# A nanobody on a NUdiX hydrolase: reading an interface one side chain at a time

The target is a NUdiX hydrolase from Burkholderiaceae, possibly one domain of the full protein. The binder is a nanobody, a single antibody domain that reaches its target mainly through three loops, CDR1, CDR2 and CDR3. Residues in both chains are numbered sequentially along the sequences shown.

Target sequence: MKERATILCRRANKILLVTRPRSRWALPGGTIHSGESPLDAARRELYEETRLDGIALHYAFLFGGLSKRHHVFIADVPRGCKAIASNEITSCRWFGRRRFETLAVSVPTRKIIELVTKMAAG

Starting nanobody: QVQLVESGGGLVQAGGSLRLSCAASGITISRATLGWYRQAPGKERELVAGIAPVRSLTYYADSVKGRFTISRDNAKNTVYLQMNSLKPEDTAVYYCAAFLQTRNVLEYWGQGTQVTVSS

Backbone model:
Amino acid sequence: MKERATILCRRANKILLVTRPRSRWALPGGTIHSGESPLDAARRELYEETRLDGIALHYAFLFGGLSKRHHVFIADVPRGCKAIASNEITSCRWFGRRRFETLAVSVPTRKIIELVTKMAAG
Amino acid sequence: QVQLVESGGGLVQAGGSLRLSCAASGITISRATLGWYRQAPGKERELVAGIAPVRSLTYYADSVKGRFTISRDNAKNTVYLQMNSLKPEDTAVYYCAAFLQTRNVLEYWGQGTQVTVSS
């Protein structure tokens, strides 16, 4: 059983995505280490990949089946916080809903975003 | 000792409705992230609907959006899933789950209740 922490960062109507070399865009996240809590893993991965630190994370839901479990956290990122691609990440960028529909994203990322995304204001 | 007990499952004709209940004891649901999951034969368990404690934000799988409604009654320490316009593909064992965020994430599951939708 693989346990993963995945962070959906929101700022206004945009969501933060990261990409690695030769990879589709994905939500920030990674494997939860042995002895590490899902919350600590989420904080660690977010910082390692985007340099975002000190952002409150809220548990949203468990995504996936028995073979792989994604602990999904939501972070509302203040406008003054800058995300900077770091570690193994080639780029990190904020994407709006329209752009996301045409963007090449990983299957788990698309499904997680669809679960979280609310209708645009009426 | 934490317990989650589902009820309200059963056999129903397509187009019908059911309301699932999940009564919690040993945990106060007002601070928990709550969810209904389902597992059909030969498939992985999937999230159906979730409700967060913060602003009571709700999440729905695309396959149930507009037909199912998750809600909670903090006074009764109970979470509900109202299922309308049921289809045969909704047939599954439905599980209630609670996730309590502390320094860790504490995870609790119910035993499941069978929902069978006949054509």

The structures and the effects on binding described here are all computed; they are plausible, but nothing has been measured.

In the starting model, the nanobody lay across the target strand running from His58 to Leu62. From CDR1, Thr33 packed against target Tyr59 and hydrogen-bonded to its backbone. From CDR2, binder Tyr59 packed on target Ala60 and Phe61. CDR3 supplied much of the rest: Phe99 sat on target Tyr59 and Leu62, the Gln101 side chain hydrogen-bonded to the backbone of target Leu57 and Tyr59, Val105 packed among target Pro38, Tyr59 and Phe73, and Glu107 formed a salt bridge with target Arg69. Framework residues joined in too, with Tyr37 and Trp109 both packing on target Leu62.

Each design below changed the working design, meaning the best one so far, and was compared with it.

## CDR2 beside the target's C-terminal tail

The first change was Ala52Leu, in CDR2. Ala52 had made no steady contact with the target, although the target's tail lay nearby. The new design ranked higher and became the working design. Leu52 packed on target Met119, while neighboring Leu57 picked up a contact with target Ala120. Binder Tyr59 exchanged its packing on target Ala60 for a hydrogen bond to that residue's backbone. A likely reason for the gain is that leucine's larger nonpolar side chain could cover nonpolar Met119, which alanine was too short to do.

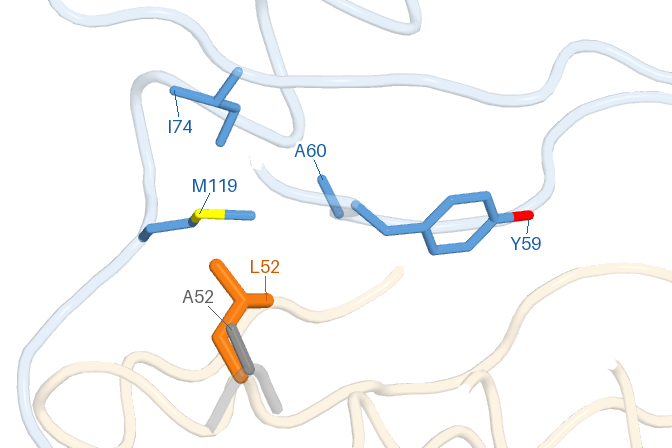
Ala52Leu in close-up, with the old side chain in gray, the new one in orange and target residues Tyr59, Ala60, Ile74 and Met119 in blue. The close-ups each come from a single predicted structure, whose polar contacts are dashed; the text goes by what most predictions agree on, which may be fewer bonds.

## CDR3 near Ser37, and CDR2 near Ala120

Arg103Lys came next, in CDR3. Arg103 had only brushed target Ser37 and Leu39. The change was predicted to be harmless, leaving binding about the same, and the working design stayed as it was. Lys103 made the same glancing contacts. Both side chains are long and positively charged, so the swap probably altered little that the target could sense.

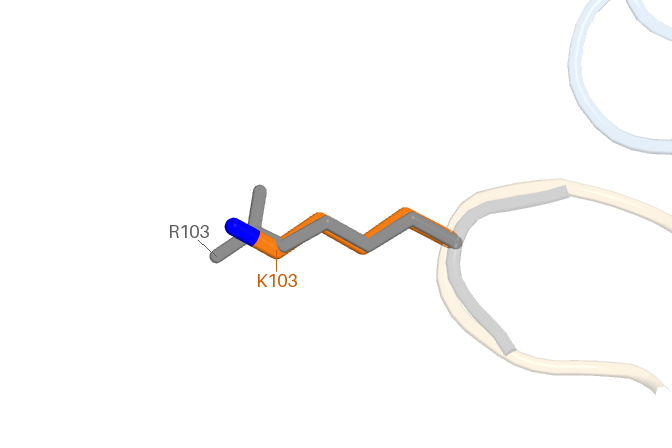
Arg103Lys in close-up, where no target residue is close enough to be drawn.

The next design carried Thr58Asn, in CDR2. Thr58 had held target Ala120 in two ways: a hydrogen bond between the two backbones, and another from its side chain to the Ala120 backbone. Predicted affinity was essentially unchanged, so Thr58 was kept. Asn58 preserved the backbone pairing but not the side-chain bond, while Thr33 gained packing on target Ala60. The surviving backbone pairing may be what mattered most here.

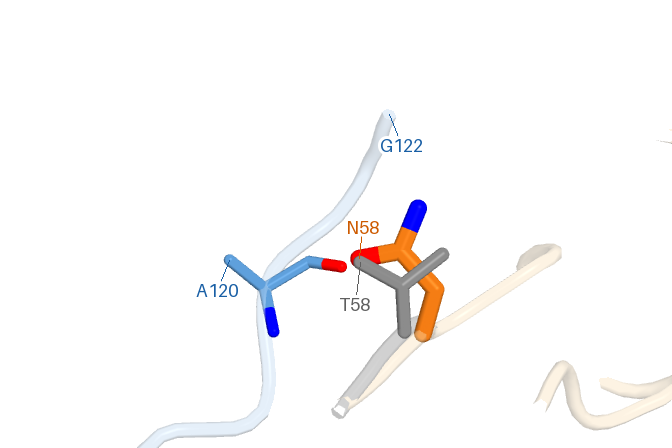
Thr58Asn in close-up, with target residues Ala120 and Gly122.

## CDR3 across the central strand

Phe99Ile altered a CDR3 residue that had packed on target Tyr59 and Leu62. The design ranked lower, and Phe99 stayed. Ile99 still packed on the same two residues, so the list of contacts does not account for the drop. One inference is that this spot favors a flat aromatic ring over a branched aliphatic side chain.

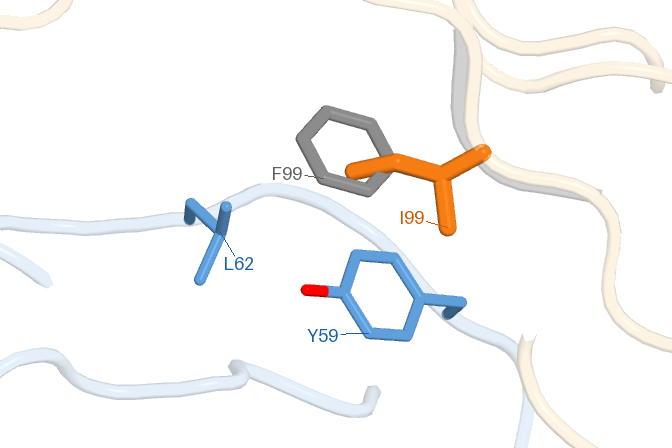
Phe99Ile in close-up, with target residues Tyr59 and Leu62.

Val105Leu tested a slightly larger side chain in CDR3, where Val105 had packed on target Pro38, Tyr59 and Phe73. Predicted affinity fell sharply, and the working design was retained. Leu105 kept Pro38 and Tyr59 but lost Phe73. Gln101 also lost its hydrogen bonds to the backbone of target Leu57 and Tyr59, outweighing, it seems, new packing by Thr33, Val54 and Leu57. The extra bulk may have been hard to fit without disturbing the rest of the loop.

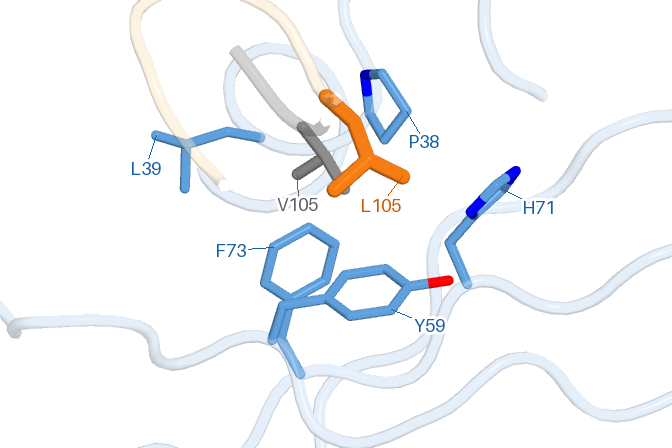
Val105Leu in close-up, with target residues Pro38, Leu39, Tyr59, His71 and Phe73.

With Phe99Tyr, attention returned to the residue that packed on target Tyr59 and Leu62, this time keeping an aromatic ring and adding a hydroxyl group. The change was predicted to be strongly harmful and was not carried forward. Tyr99 packed on the same two residues, and no new hydrogen bond appeared. The added polar group probably sat poorly in a nonpolar contact.

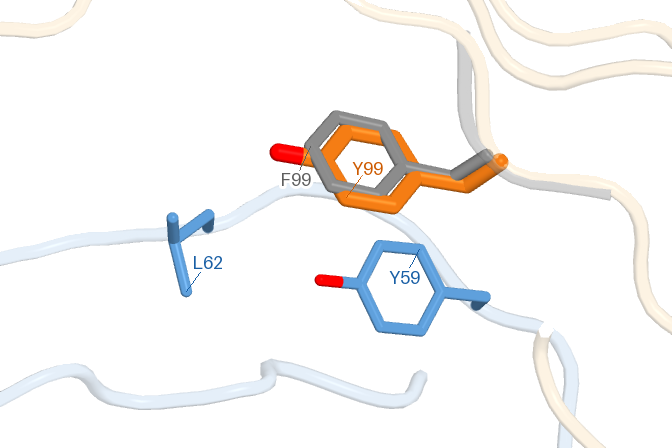
Phe99Tyr in close-up, with target residues Tyr59 and Leu62.

Gln101Met replaced a polar CDR3 side chain that had packed on target Leu39 and hydrogen-bonded to the backbone of target Leu57 and Tyr59. The modelled interaction became weaker, so Gln101 remained. Met101 packed widely, on target Leu39, Leu57, His58, Tyr59 and Phe73, but it could not replace the two hydrogen bonds, and Leu52 lost its contact with Met119. The likely lesson is that more packing did not pay for the lost polar bonds.

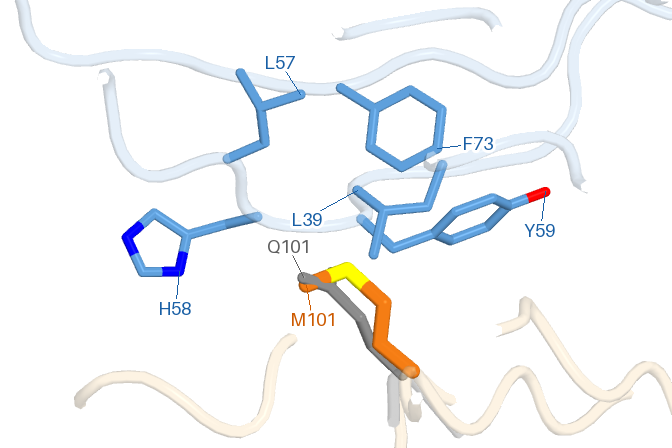
Gln101Met in close-up, with target residues Leu39, Leu57, His58, Tyr59 and Phe73.

## CDR2 and CDR3 around Tyr59 and Met119

Leu52Trp put a much larger side chain where Leu52 had packed on target Met119. The design ranked about level with the working design, which was left unchanged. Trp52 packed on target His58, Ala60, Ile74 and Met119 and hydrogen-bonded to the backbone of target Tyr59. Why this longer list of contacts brought no predicted gain is not evident from the model.

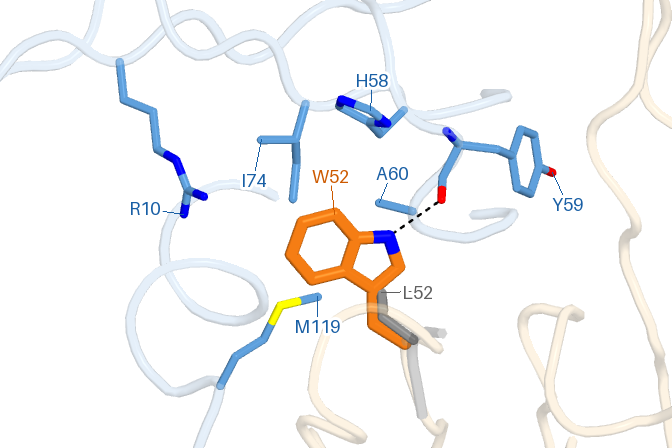
Leu52Trp in close-up, with target residues Arg10, His58, Tyr59, Ala60, Ile74 and Met119.

Gln101Trp set a large aromatic side chain in place of the glutamine that bonded to the backbone of target Leu57 and Tyr59 and packed on Leu39. It was predicted to weaken binding severely, and Gln101 was kept. Trp101 packed on target Leu39, His58, Tyr59 and Phe73, but both hydrogen bonds were gone, as was the contact between Leu52 and Met119. As with methionine, the missing polar bonds offer a plausible explanation.

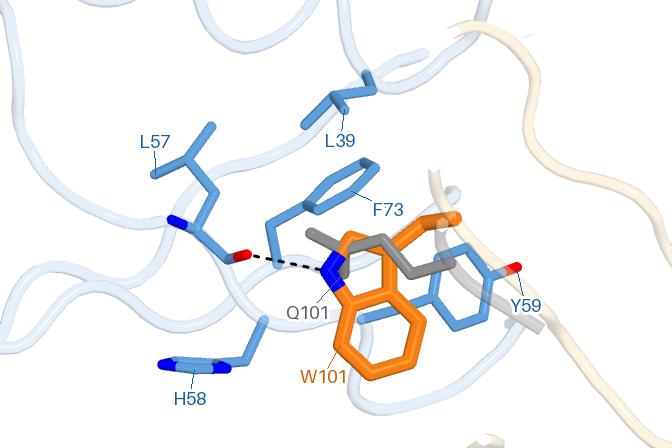
Gln101Trp in close-up, with target residues Leu39, Leu57, His58, Tyr59 and Phe73.

Phe99Met offered a flexible, nonpolar alternative to the ring on target Tyr59 and Leu62. This design ranked far lower, and Phe99 stayed in place. The model did not settle on a trustworthy arrangement of the two proteins, so no new contacts can be read from it. The loss of the aromatic ring is a possible cause, but the structure cannot confirm it.

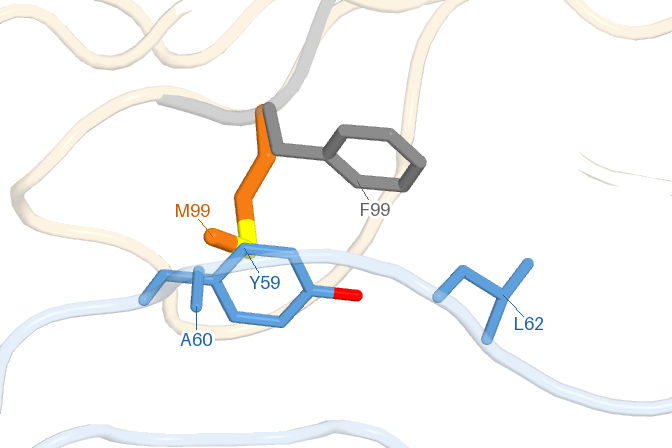
Phe99Met in close-up, laid onto the earlier design's pose, with target residues Tyr59, Ala60 and Leu62.

Leu52Asp swapped the nonpolar side chain on target Met119 for a shorter, negatively charged one. Predicted affinity dropped steeply, and Leu52 was retained. Asp52 had no steady contact with the target. Leu57 lost its packing on target Ala120 and Ala121, and Thr58 lost its backbone pairing with Ala120. Arg55 formed a salt bridge with target Asp76, but also came near the like-charged Arg10. A charged group was probably a poor match for the nonpolar surface around Met119.

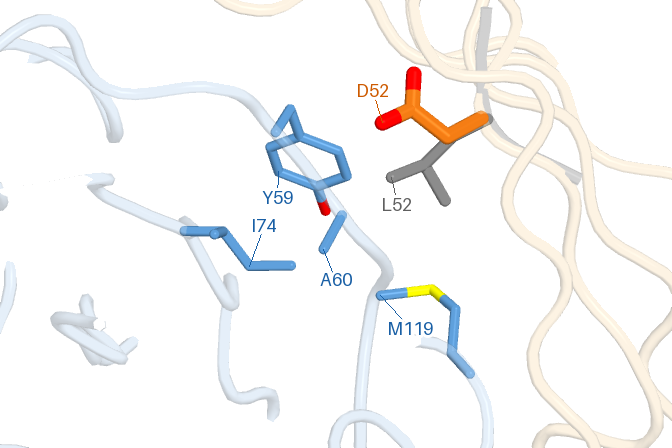
Leu52Asp in close-up, with target residues Tyr59, Ala60, Ile74 and Met119.

Gln101Asn kept the amide group of glutamine on a shorter side chain. Gln101 had bonded to the backbone of both target Leu57 and Tyr59, besides packing on Leu39. The modelled interaction became much weaker, and the change was dropped. Asn101 kept the bond to Leu57 and packed on Tyr59, but lost the bond to Tyr59 and the contact with Leu39. Arg103 gained a salt bridge with target Asp40 and a hydrogen bond from its backbone to Ser37, while Asn104 lost its packing on Ser37. The shorter side chain may simply not have reached both bonding partners.

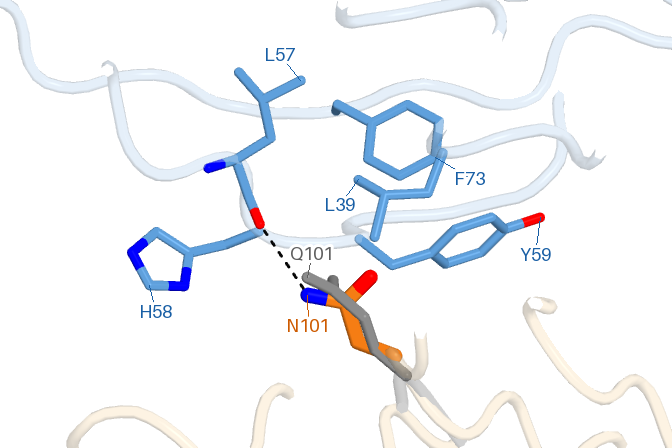
Gln101Asn in close-up, with target residues Leu39, Leu57, His58, Tyr59 and Phe73.

Leu52Phe tried an aromatic ring where Leu52 had packed on Met119. It was predicted to be harmful, though less drastically than aspartate, and leucine stayed. Phe52 packed on target Ala60 as well as Met119, so the contacts do not explain the lower rank.

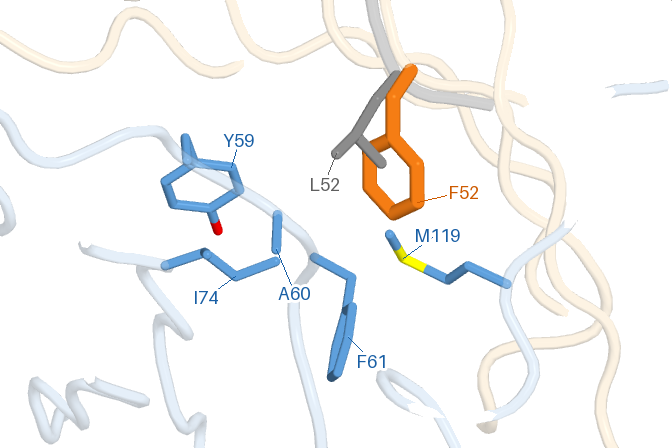
Leu52Phe in close-up, with target residues Tyr59, Ala60, Phe61, Ile74 and Met119.

## CDR1 and CDR2 along Tyr59 to Phe61

Thr33Asn was a change in CDR1, where Thr33 had packed on target Tyr59 and hydrogen-bonded to its backbone. The change was predicted to strengthen binding, and it joined Ala52Leu in the working design. Asn33 kept both interactions and added a hydrogen bond to the backbone of target Ala60. This came despite losses elsewhere: Leu47's packing on target Leu115, binder Tyr59's bond to Ala60 and Asp62's salt bridge with Lys118. Asparagine's amide, with more capacity for hydrogen bonding than threonine's hydroxyl, likely suited the exposed strand backbone.

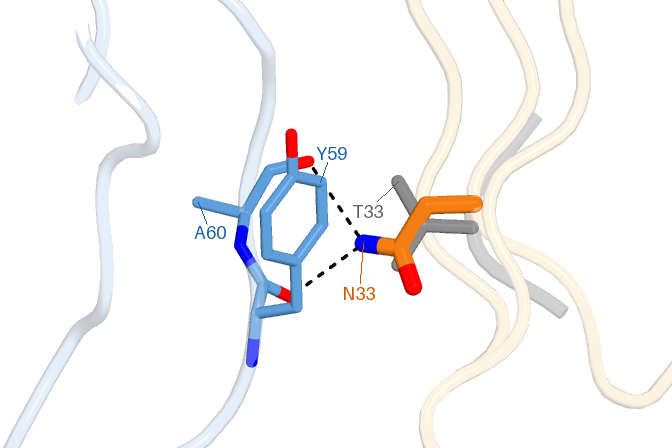
Thr33Asn in close-up, with target residues Tyr59 and Ala60.

Tyr59Trp enlarged an aromatic residue in CDR2. Binder Tyr59 had packed on target Phe61, Leu115 and Met119. The design ranked far lower, so the tyrosine was kept. Trp59 packed on target Ala60, Phe61 and Met119 but lost Leu115, and Thr58 lost its side-chain bond to the Ala120 backbone. The larger ring system may have fitted less well between the strand and the tail.

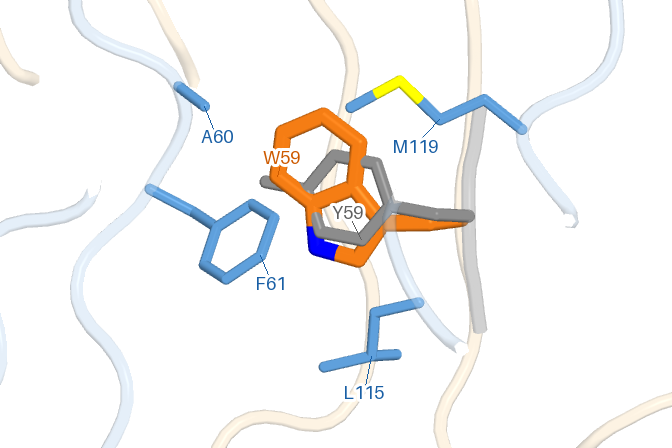
Tyr59Trp in close-up, with target residues Ala60, Phe61, Leu115 and Met119.

## The finished design

The best design overall carried Ala52Leu + Thr33Asn, and it ranked far higher than the starting nanobody.

Final nanobody: QVQLVESGGGLVQAGGSLRLSCAASGITISRANLGWYRQAPGKERELVAGILPVRSLTYYADSVKGRFTISRDNAKNTVYLQMNSLKPEDTAVYYCAAFLQTRNVLEYWGQGTQVTVSS

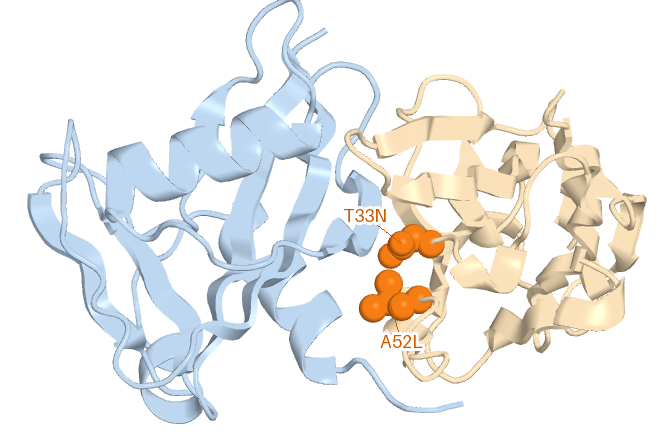
The whole final complex, with the target in pale blue, the nanobody in pale orange and the changed side chains, Leu52 and Asn33, as orange spheres.

## What this surface wants from a binder

The predictions favor a binder that satisfies the exposed backbone of the target's central strand while covering the nonpolar patches on either side. At position 33, a small polar side chain that can hydrogen-bond to the backbone of target Tyr59 and Ala60 looks best, with asparagine preferred to threonine. At position 101, they favor glutamine, which bonds to the backbone of both Leu57 and Tyr59. Methionine and tryptophan lost both bonds, asparagine lost one, and all three ranked lower.

Position 99 calls for phenylalanine against target Tyr59 and Leu62; isoleucine, methionine and tyrosine all fared worse. Valine at 105 and tyrosine at 59 were each preferred to the one larger side chain tried there, which argues for caution about adding bulk.

Near Met119, position 52 favors a nonpolar side chain, with leucine the safest choice. Tryptophan did about as well, phenylalanine did worse for reasons that remain unclear, and negatively charged aspartate is best avoided. Positions 58 and 103 appear more tolerant, at least of the similar residues tried. Across the interface, a longer list of contacts did not reliably mean stronger predicted binding.